Q: The target is a DUF2171 domain-containing protein from a Nitrososphaerota archaeon: MNHISHEQYHKLGPNPKKEARGINDYDLGEVHEVEPDIVVTKKGVLDKGKFYLPKSLVNRFDGDKVLFSISKEDAEFYRKD

The starting antibody Fv, numbered sequentially along each chain, is: VH: QVQLLESGAVLARPGTSVKISCKASGFTFTSSIIHWVKQRPGQGLEWIGGNLIVIDLSMYDPKFQGRVTITADTSTSTVFMELSSLRSEDTAVYYCARLSTVGASYWGQGTLVTVSS VL: DIQMTQSPSSLSASVGDRVTITCKASQDIYGGVSWYQQKPEKAPKSLIYYTDSLEDGVPSRFSGSGSGTDYTLTISSLQPEDFATYYCLQFDFLSATFGGGTKVEIK

Modelled complex:
């Protein structure tokens, strides 16, 4: 369960719909875009901010969620509007 | 083909600065993270820092904080590392690398920096 | 900051031997560990990503395992081209750490 394959990352595709969560179920929004080294997430339609999260922070997939090993406070370092 | 091409060897004096470059090709530069790694003669690999290109977020090992600056130029697909206040223990090979936990990693050929009086 | 303690620092082995190299993190790692091989005067080469996934073209005699704080690279039957130095790498929030390296030498 501590293992994410390269093939699993590619299944996120260009129109991903998976929820993104951090430590303690912190809401990172939904996967917006998957790039070679990063996963881009976005909260809501009016929130301009996106999180540009290194793939190295992905802990696992859990149903329709991508779980990142990152706290709310630390996630702000990867945020850009 | 993925390539990271580093600038040539440098001979520098103590107390000065060096800036070395890493030109990327064969992959989407802006969606990448480029790292810098130091290796002293006969010693192991030491992570210096990196840059998350799309948001221009620089990351540094505390040992180098304050002396190192990593920047990127998306127009030339090039990452730079500048190391200031050089000392003899900065004599090393400096690699740029696209390091991945979910796929292949790619390494530059290394840049030898020699610091001598 | 996460420390990575790699052991042994060096070992001598014969062709055909089973070799085991370990990396121990100072705290739990959730993003997995990558393993690299380096020969003298060459850039490192990727062997394993995400703890146990082999890079394309890497022989199946290499394997990785581990979780939490303890991670292992195993070479099931050492070959002449495997004499090199091996490094683990982990990423954390805004940082990364290499292990100290393990030099595998001919006995």
């Amino acid at each position: 369960m501590n293992h994410i394959s390269h093939e699993q990352y590619h299944k996120l595709g260009p129109n991903p719909k998976k929820e993104a969560r951090g430590i303690n179920d912190y809401d990172l929004g939904e996967v917006h875009e998957v790039e070679p080294d990063i996963v881009v997430t976005k909260k809501g339609v009016l929130d301009k901010g996106k999180f540009y999260l290194p793939k190295s922070l992905v802990n696992r997939f859990d149903g329709d969620k991508v779980l990142f090993s990152i706290s709310k406070e630390d996630a702000e370092f990867y945020r850009k509007d | 083909q993925v390539q990271l091409l580093e600038s040539g060897a440098v001979l520098a004096r103590p107390g000065t600065s060096v800036k070395i470059s890493c030109k990327a090709s064969g992959f989407t530069f802006t969606s990448s993270i480029i790292h810098w790694v130091k290796q002293r003669p006969g010693q192991g690999l030491e992570w210096i820092g990196g840059n998350l290109i799309v948001i221009d977020l620089s990351m540094y090992d505390p040992k180098f904080q304050g002396r190192v600056t990593i920047t990127a130029d998306t127009s030339t697909s090039t990452v730079f590392m500048e190391l200031s206040s050089l000392r003899s223990e900065d004599t090393a090979v400096y690699y740029c690398a696209r390091l991945s936990t979910v796929g292949a990693s790619y390494w530059g050929q290394g840049t030898l920096v020699t610091v001598s009086s | 900051d996460i420390q990575m303690t790699q052991s042994p620092s060096s070992l001598s082995a014969s062709v055909g031997d089973r070799v085991t190299i370990t990396c121990k993190a100072s705290q739990d790692i959730y993003g997995g560990v990558s393993w690299y091989q380096q020969k003298p005067e060459k850039a490192p080469k990727s062997l394993i990503y995400y703890t146990d996934s082999l890079e394309d073209g890497v022989p199946s005699r290499f394997s990785g395992s581990g979780s939490g704080t303890d991670y292992t690279l195993t070479i099931s039957s050492l070959q002449p081209e495997d004499f090199a130095t091996y490094y683990c790498l982990q990423f954390d929030f805004l940082s990364a750490t290499f292990g100290g390296g393990t030099k595998v030498e001919i006995k």

All structures and outcomes here come from a computational model, so they are plausible but untested predictions.

What happens in the first round, with VH serine 32 to glycine?

A: This CDR-H1 serine only grazes the target's Asp37, yet the mutation is predicted to weaken binding. The model cannot place the complex reliably; glycine may leave the loop too flexible.

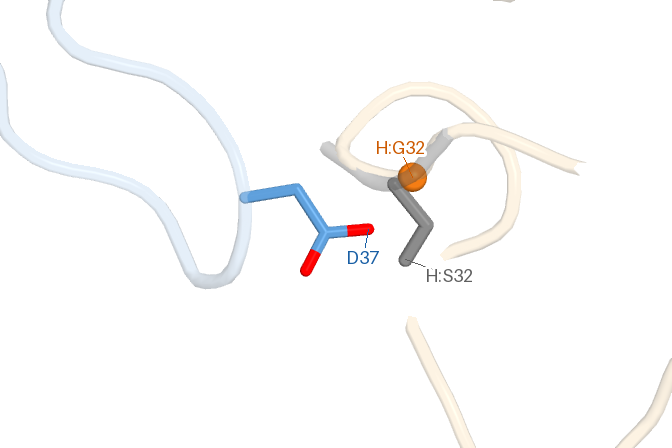
VH serine 32 to glycine beside target Asp37, with the old side chain gray, the new residue orange and the target blue. Dashes in these pictures mark polar contacts in a single prediction; the text follows the consensus of the predictions, so the two can differ.

Q: What about VH isoleucine 33 to asparagine with VL phenylalanine 91 to asparagine?

A: VH Ile33 rests against the target's Asp37, Ile38 and Pro54 and makes a backbone hydrogen bond to Asp37. VL Phe91 touches target Ser56. Computed binding goes down sharply, and no trustworthy pose emerges. Replacing two hydrophobic side chains with polar amides probably sacrifices packing, though either could be responsible.

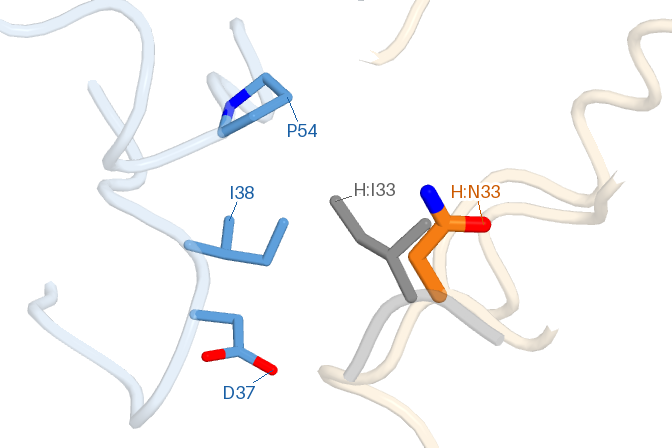
VH isoleucine 33 to asparagine, with target Asp37, Ile38 and Pro54.

Q: And VH serine 31 to methionine?

A: The serine contacts target Glu35. Predicted affinity rises greatly, making this the new baseline. Methionine keeps that contact and reaches target Tyr52, while VH Leu52 picks up target Ile38. The long, flexible side chain likely helps by extending the hydrophobic patch.

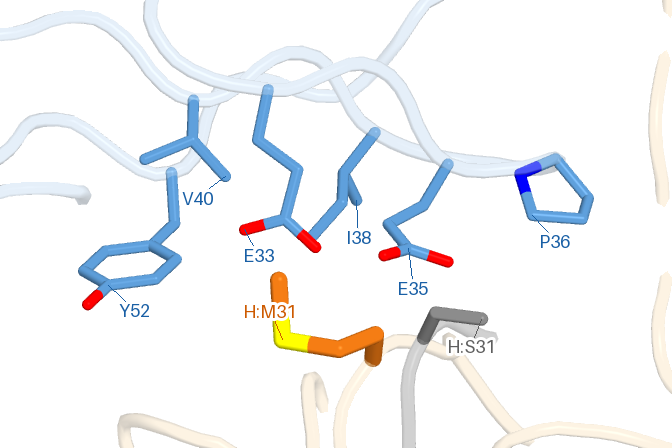
VH serine 31 to methionine, near target Glu35, Ile38 and Tyr52.

Q: How does VH leucine 52 to glutamine fare?

A: This CDR-H2 leucine nestles among the target's Ile38, Tyr52 and Tyr78. The variant is a poorer predicted binder. Glutamine hydrogen-bonds to the backbone of target Tyr52, but that probably fails to repay burying an amide among hydrophobic groups. VL Leu94 also loses its backbone hydrogen bond to target Tyr78.

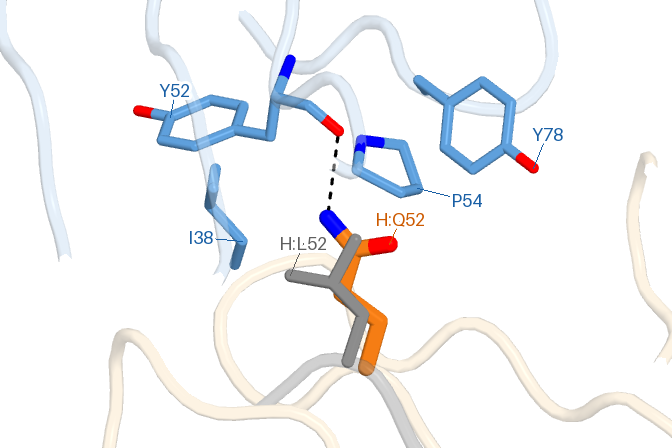
VH leucine 52 to glutamine, among target Ile38, Tyr52, Pro54 and Tyr78.

Q: What does VH leucine 57 to isoleucine do?

A: The leucine lies against target Tyr78. Its replacement comes out behind in the prediction. Isoleucine adds target Phe77, but VL Phe93 and Leu94 both lose that ring, and Leu94 loses its hydrogen bond. The new shape may disturb its CDR-L3 neighbours.

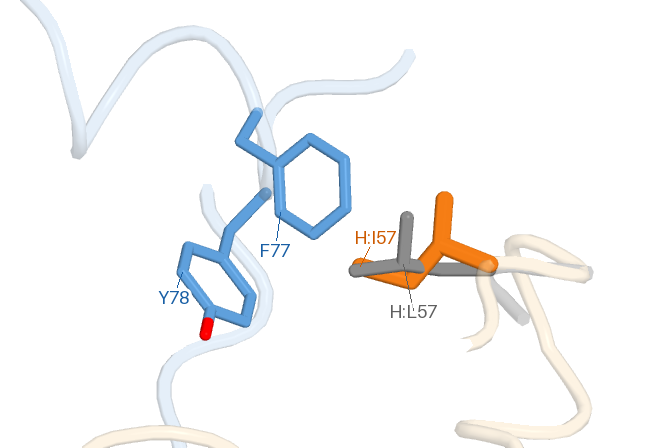
VH leucine 57 to isoleucine, beside target Phe77 and Tyr78.

Q: Suppose VH serine 100 to phenylalanine is paired with VL serine 53 to threonine?

A: The serines merely brush the target, at Asp37 and His6 respectively. Together the mutations are predicted to weaken binding. Phenylalanine meets target Ser56 and threonine meets His6, but VH Arg98 loses packing against target Asp37, and VL Tyr50 against target His3. Added bulk may displace useful contacts.

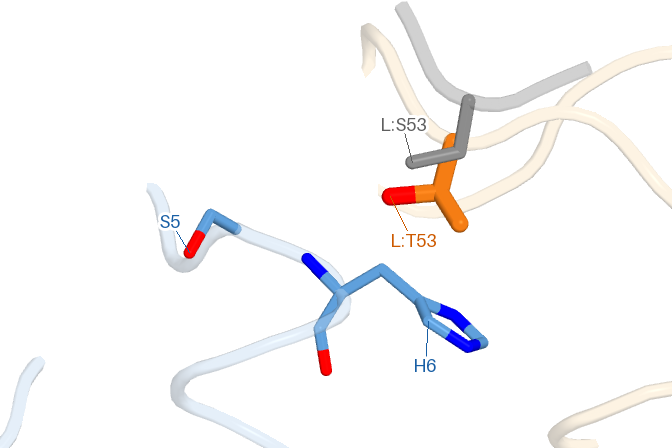
VL serine 53 to threonine, with target Ser5 and His6.

Q: What comes of VH methionine 31 to valine?

A: Methionine spans the target's Glu35 and Tyr52. With valine, predicted affinity falls steeply. Only the Glu35 contact survives, and VL Leu94 loses packing against target Tyr78. Valine seems too short to reach Tyr52, and its branching may also restrict the backbone.

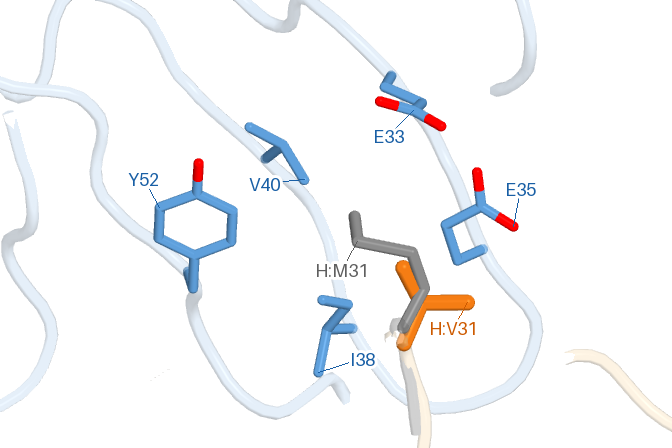
VH methionine 31 to valine, near target Glu35, Ile38 and Tyr52.

Q: How about VH valine 54 to lysine with VL phenylalanine 93 to valine?

A: VH Val54 touches target Tyr52 and makes a backbone hydrogen bond to target Lys80. VL Phe93 covers the target's Asp74, Phe77 and Tyr78. Computed binding goes up, and both mutations join the baseline.

Lysine preserves both interactions and brings positive charge toward an acidic stretch of the target. VL Val93 sits against the target's Leu57, Ile70 and Asp74, with a backbone hydrogen bond to Tyr78. Charge, a snugger fit or both could explain the gain.

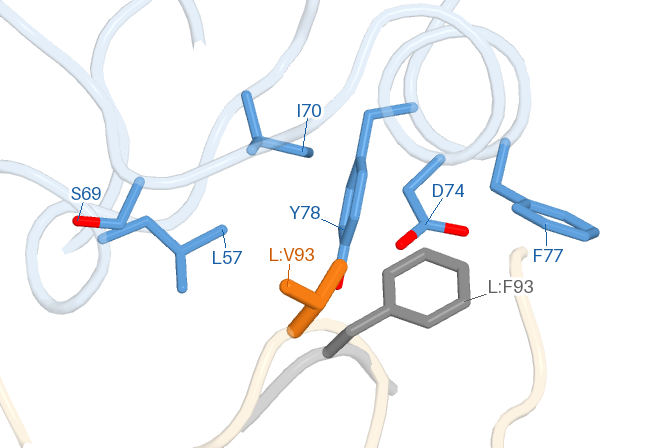
VL phenylalanine 93 to valine, with target Leu57, Ile70, Asp74, Phe77 and Tyr78.

Q: And VH methionine 31 to glycine?

A: Methionine still touches target Glu35 and Tyr52. Predicted affinity is about unchanged, so the baseline keeps it. Glycine forms a backbone-to-backbone hydrogen bond with target Asp37, VH Ile33 regains its hold on that residue, and VH Thr28 meets target Pro36. A closer approach by the loop apparently offsets the missing side chain.

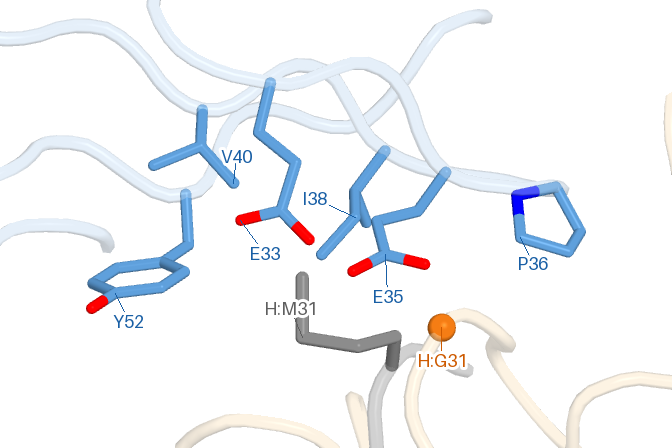
VH methionine 31 to glycine, near target Glu35, Pro36 and Tyr52.

Q: What is the effect of VH glycine 103 to serine?

A: This CDR-H3 glycine has no consistent contact with the target. Computed binding stays roughly level, and the baseline stands. Serine touches target Pro36 and hydrogen-bonds to Asp37, but that bond may simply replace one with water.

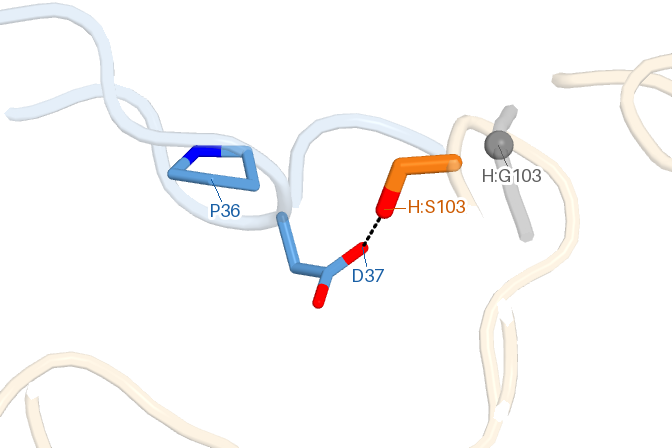
VH glycine 103 to serine, beside target Pro36 and Asp37.

Q: What follows from VH leucine 52 to isoleucine with VL tyrosine 30 to tryptophan?

A: VH Leu52 contacts the target's Ile38, Tyr52 and Tyr78, while VL Tyr30 leans on target Asn59. The pair comes out far behind in the prediction. Isoleucine keeps Tyr78 but trades the other two for target Pro54; tryptophan adds target Ser69. Leucine's shape may matter as well as its hydrophobicity, though the tryptophan could share the blame.

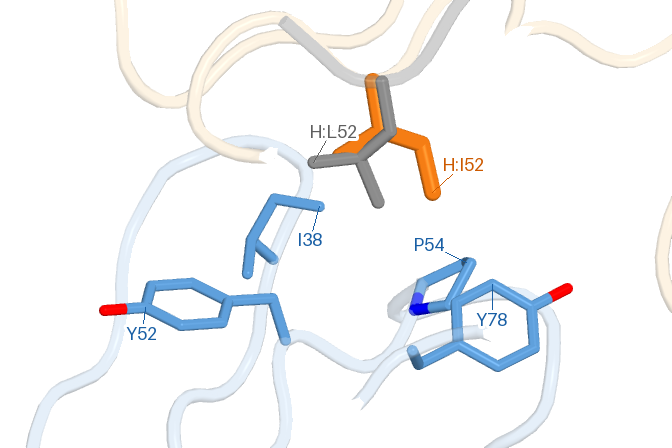
VH leucine 52 to isoleucine, among target Ile38, Tyr52, Pro54 and Tyr78.

Q: How do VH lysine 54 to glycine and VL tyrosine 30 to glutamate perform together?

A: The lysine engages target Tyr52 and, through a backbone hydrogen bond, Lys80; the tyrosine touches target Asn59. This is a much poorer predicted binder. Glutamate hydrogen-bonds to Asn59 and touches target Ser69, but glycine leaves Tyr52 and scarcely reaches Lys80. That lost packing is a plausible cause.

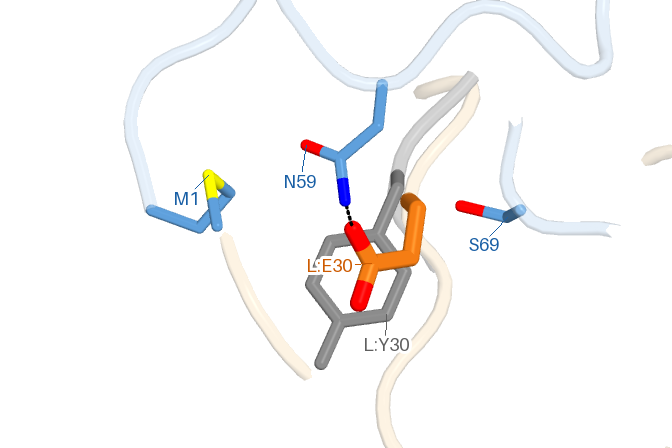
VL tyrosine 30 to glutamate, with target Asn59 and Ser69.

Q: And VH lysine 54 to glycine alone?

A: The same contacts with target Tyr52 and Lys80 are at stake. Again, computed binding goes down sharply. Both interactions largely vanish, and VL Val93 loses target Leu57. Glycine alone could therefore account for the previous result, leaving the glutamate's effect unclear. This position probably needs a side chain against target Tyr52.

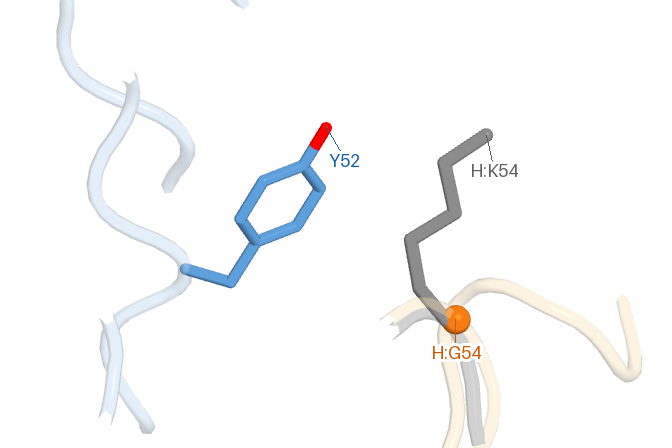
VH lysine 54 to glycine, beside target Tyr52.

Q: What about VH methionine 31 to glycine with VL phenylalanine 91 to isoleucine?

A: The methionine touches target Glu35 and Tyr52, and the phenylalanine target Ser56. The combination is predicted to strengthen binding and becomes the baseline. Glycine again bonds to the backbone of target Asp37, while isoleucine retains Ser56. Since glycine alone made little difference, the gain likely comes from isoleucine, alone or in concert with it. Its contacts don't show why.

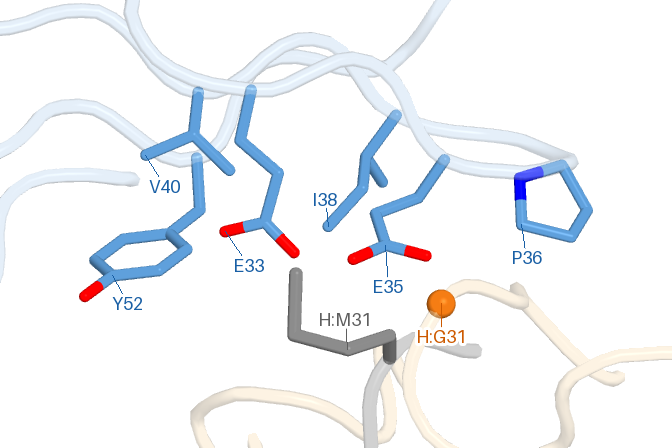
VH methionine 31 to glycine, with target Glu35, Pro36 and Tyr52.

Q: Where does VH leucine 57 to methionine with VL aspartate 92 to phenylalanine lead?

A: The leucine rests on target Tyr78, and the aspartate only skims the target's Leu57 and Tyr78. Predicted affinity falls. Methionine adds target Phe77, but phenylalanine hardly meets the target's Leu57 and Ser69. A poorly buried ring may be costly, though the two effects cannot be separated.

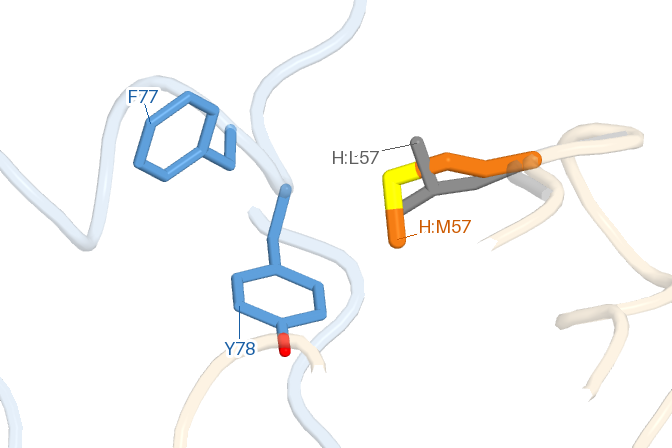
VH leucine 57 to methionine, beside target Phe77 and Tyr78.

Q: Which design is best overall?

A: The one carrying VH Gly31 and Lys54 with VL Ile91 and Val93. It is a far better predicted binder than the start, with a confidently modelled interface: VH: QVQLLESGAVLARPGTSVKISCKASGFTFTGSIIHWVKQRPGQGLEWIGGNLIKIDLSMYDPKFQGRVTITADTSTSTVFMELSSLRSEDTAVYYCARLSTVGASYWGQGTLVTVSS VL: DIQMTQSPSSLSASVGDRVTITCKASQDIYGGVSWYQQKPEKAPKSLIYYTDSLEDGVPSRFSGSGSGTDYTLTISSLQPEDFATYYCLQIDVLSATFGGGTKVEIK

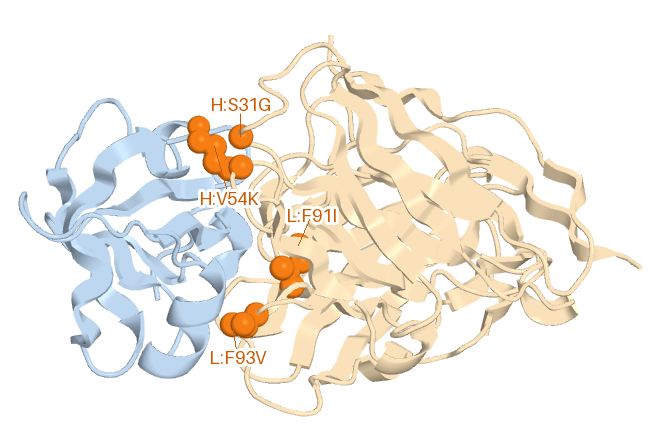
The final complex, with the target pale blue, the binder pale orange and the side chains that differ from the start as orange spheres.

Q: What does this target want from a binder?

A: The predictions favor hydrophobic packing over the target's Ile38, Tyr52, Pro54, Phe77 and Tyr78, supplied by VH Ile33, Leu52, Ile55 and Leu57 and VL Val93 and Leu94. Compact aliphatic side chains suit VL positions 91 and 93, at least in the combinations tried.

Positive charge complements the acidic stretch: in the final model, VH Lys54 forms salt bridges with target Glu33 and Glu35, and VH Arg98 with target Asp37. VH position 31 works with either methionine reaching target Tyr52 or glycine bonding to the backbone of target Asp37.

The predictions disfavor valine at VH 31, glycine at VH 32 or 54, polar groups in the hydrophobic patch, and the replacements tried for VH Leu52 and Leu57. Extra bulk or an extra hydrogen bond is no guarantee of higher predicted affinity.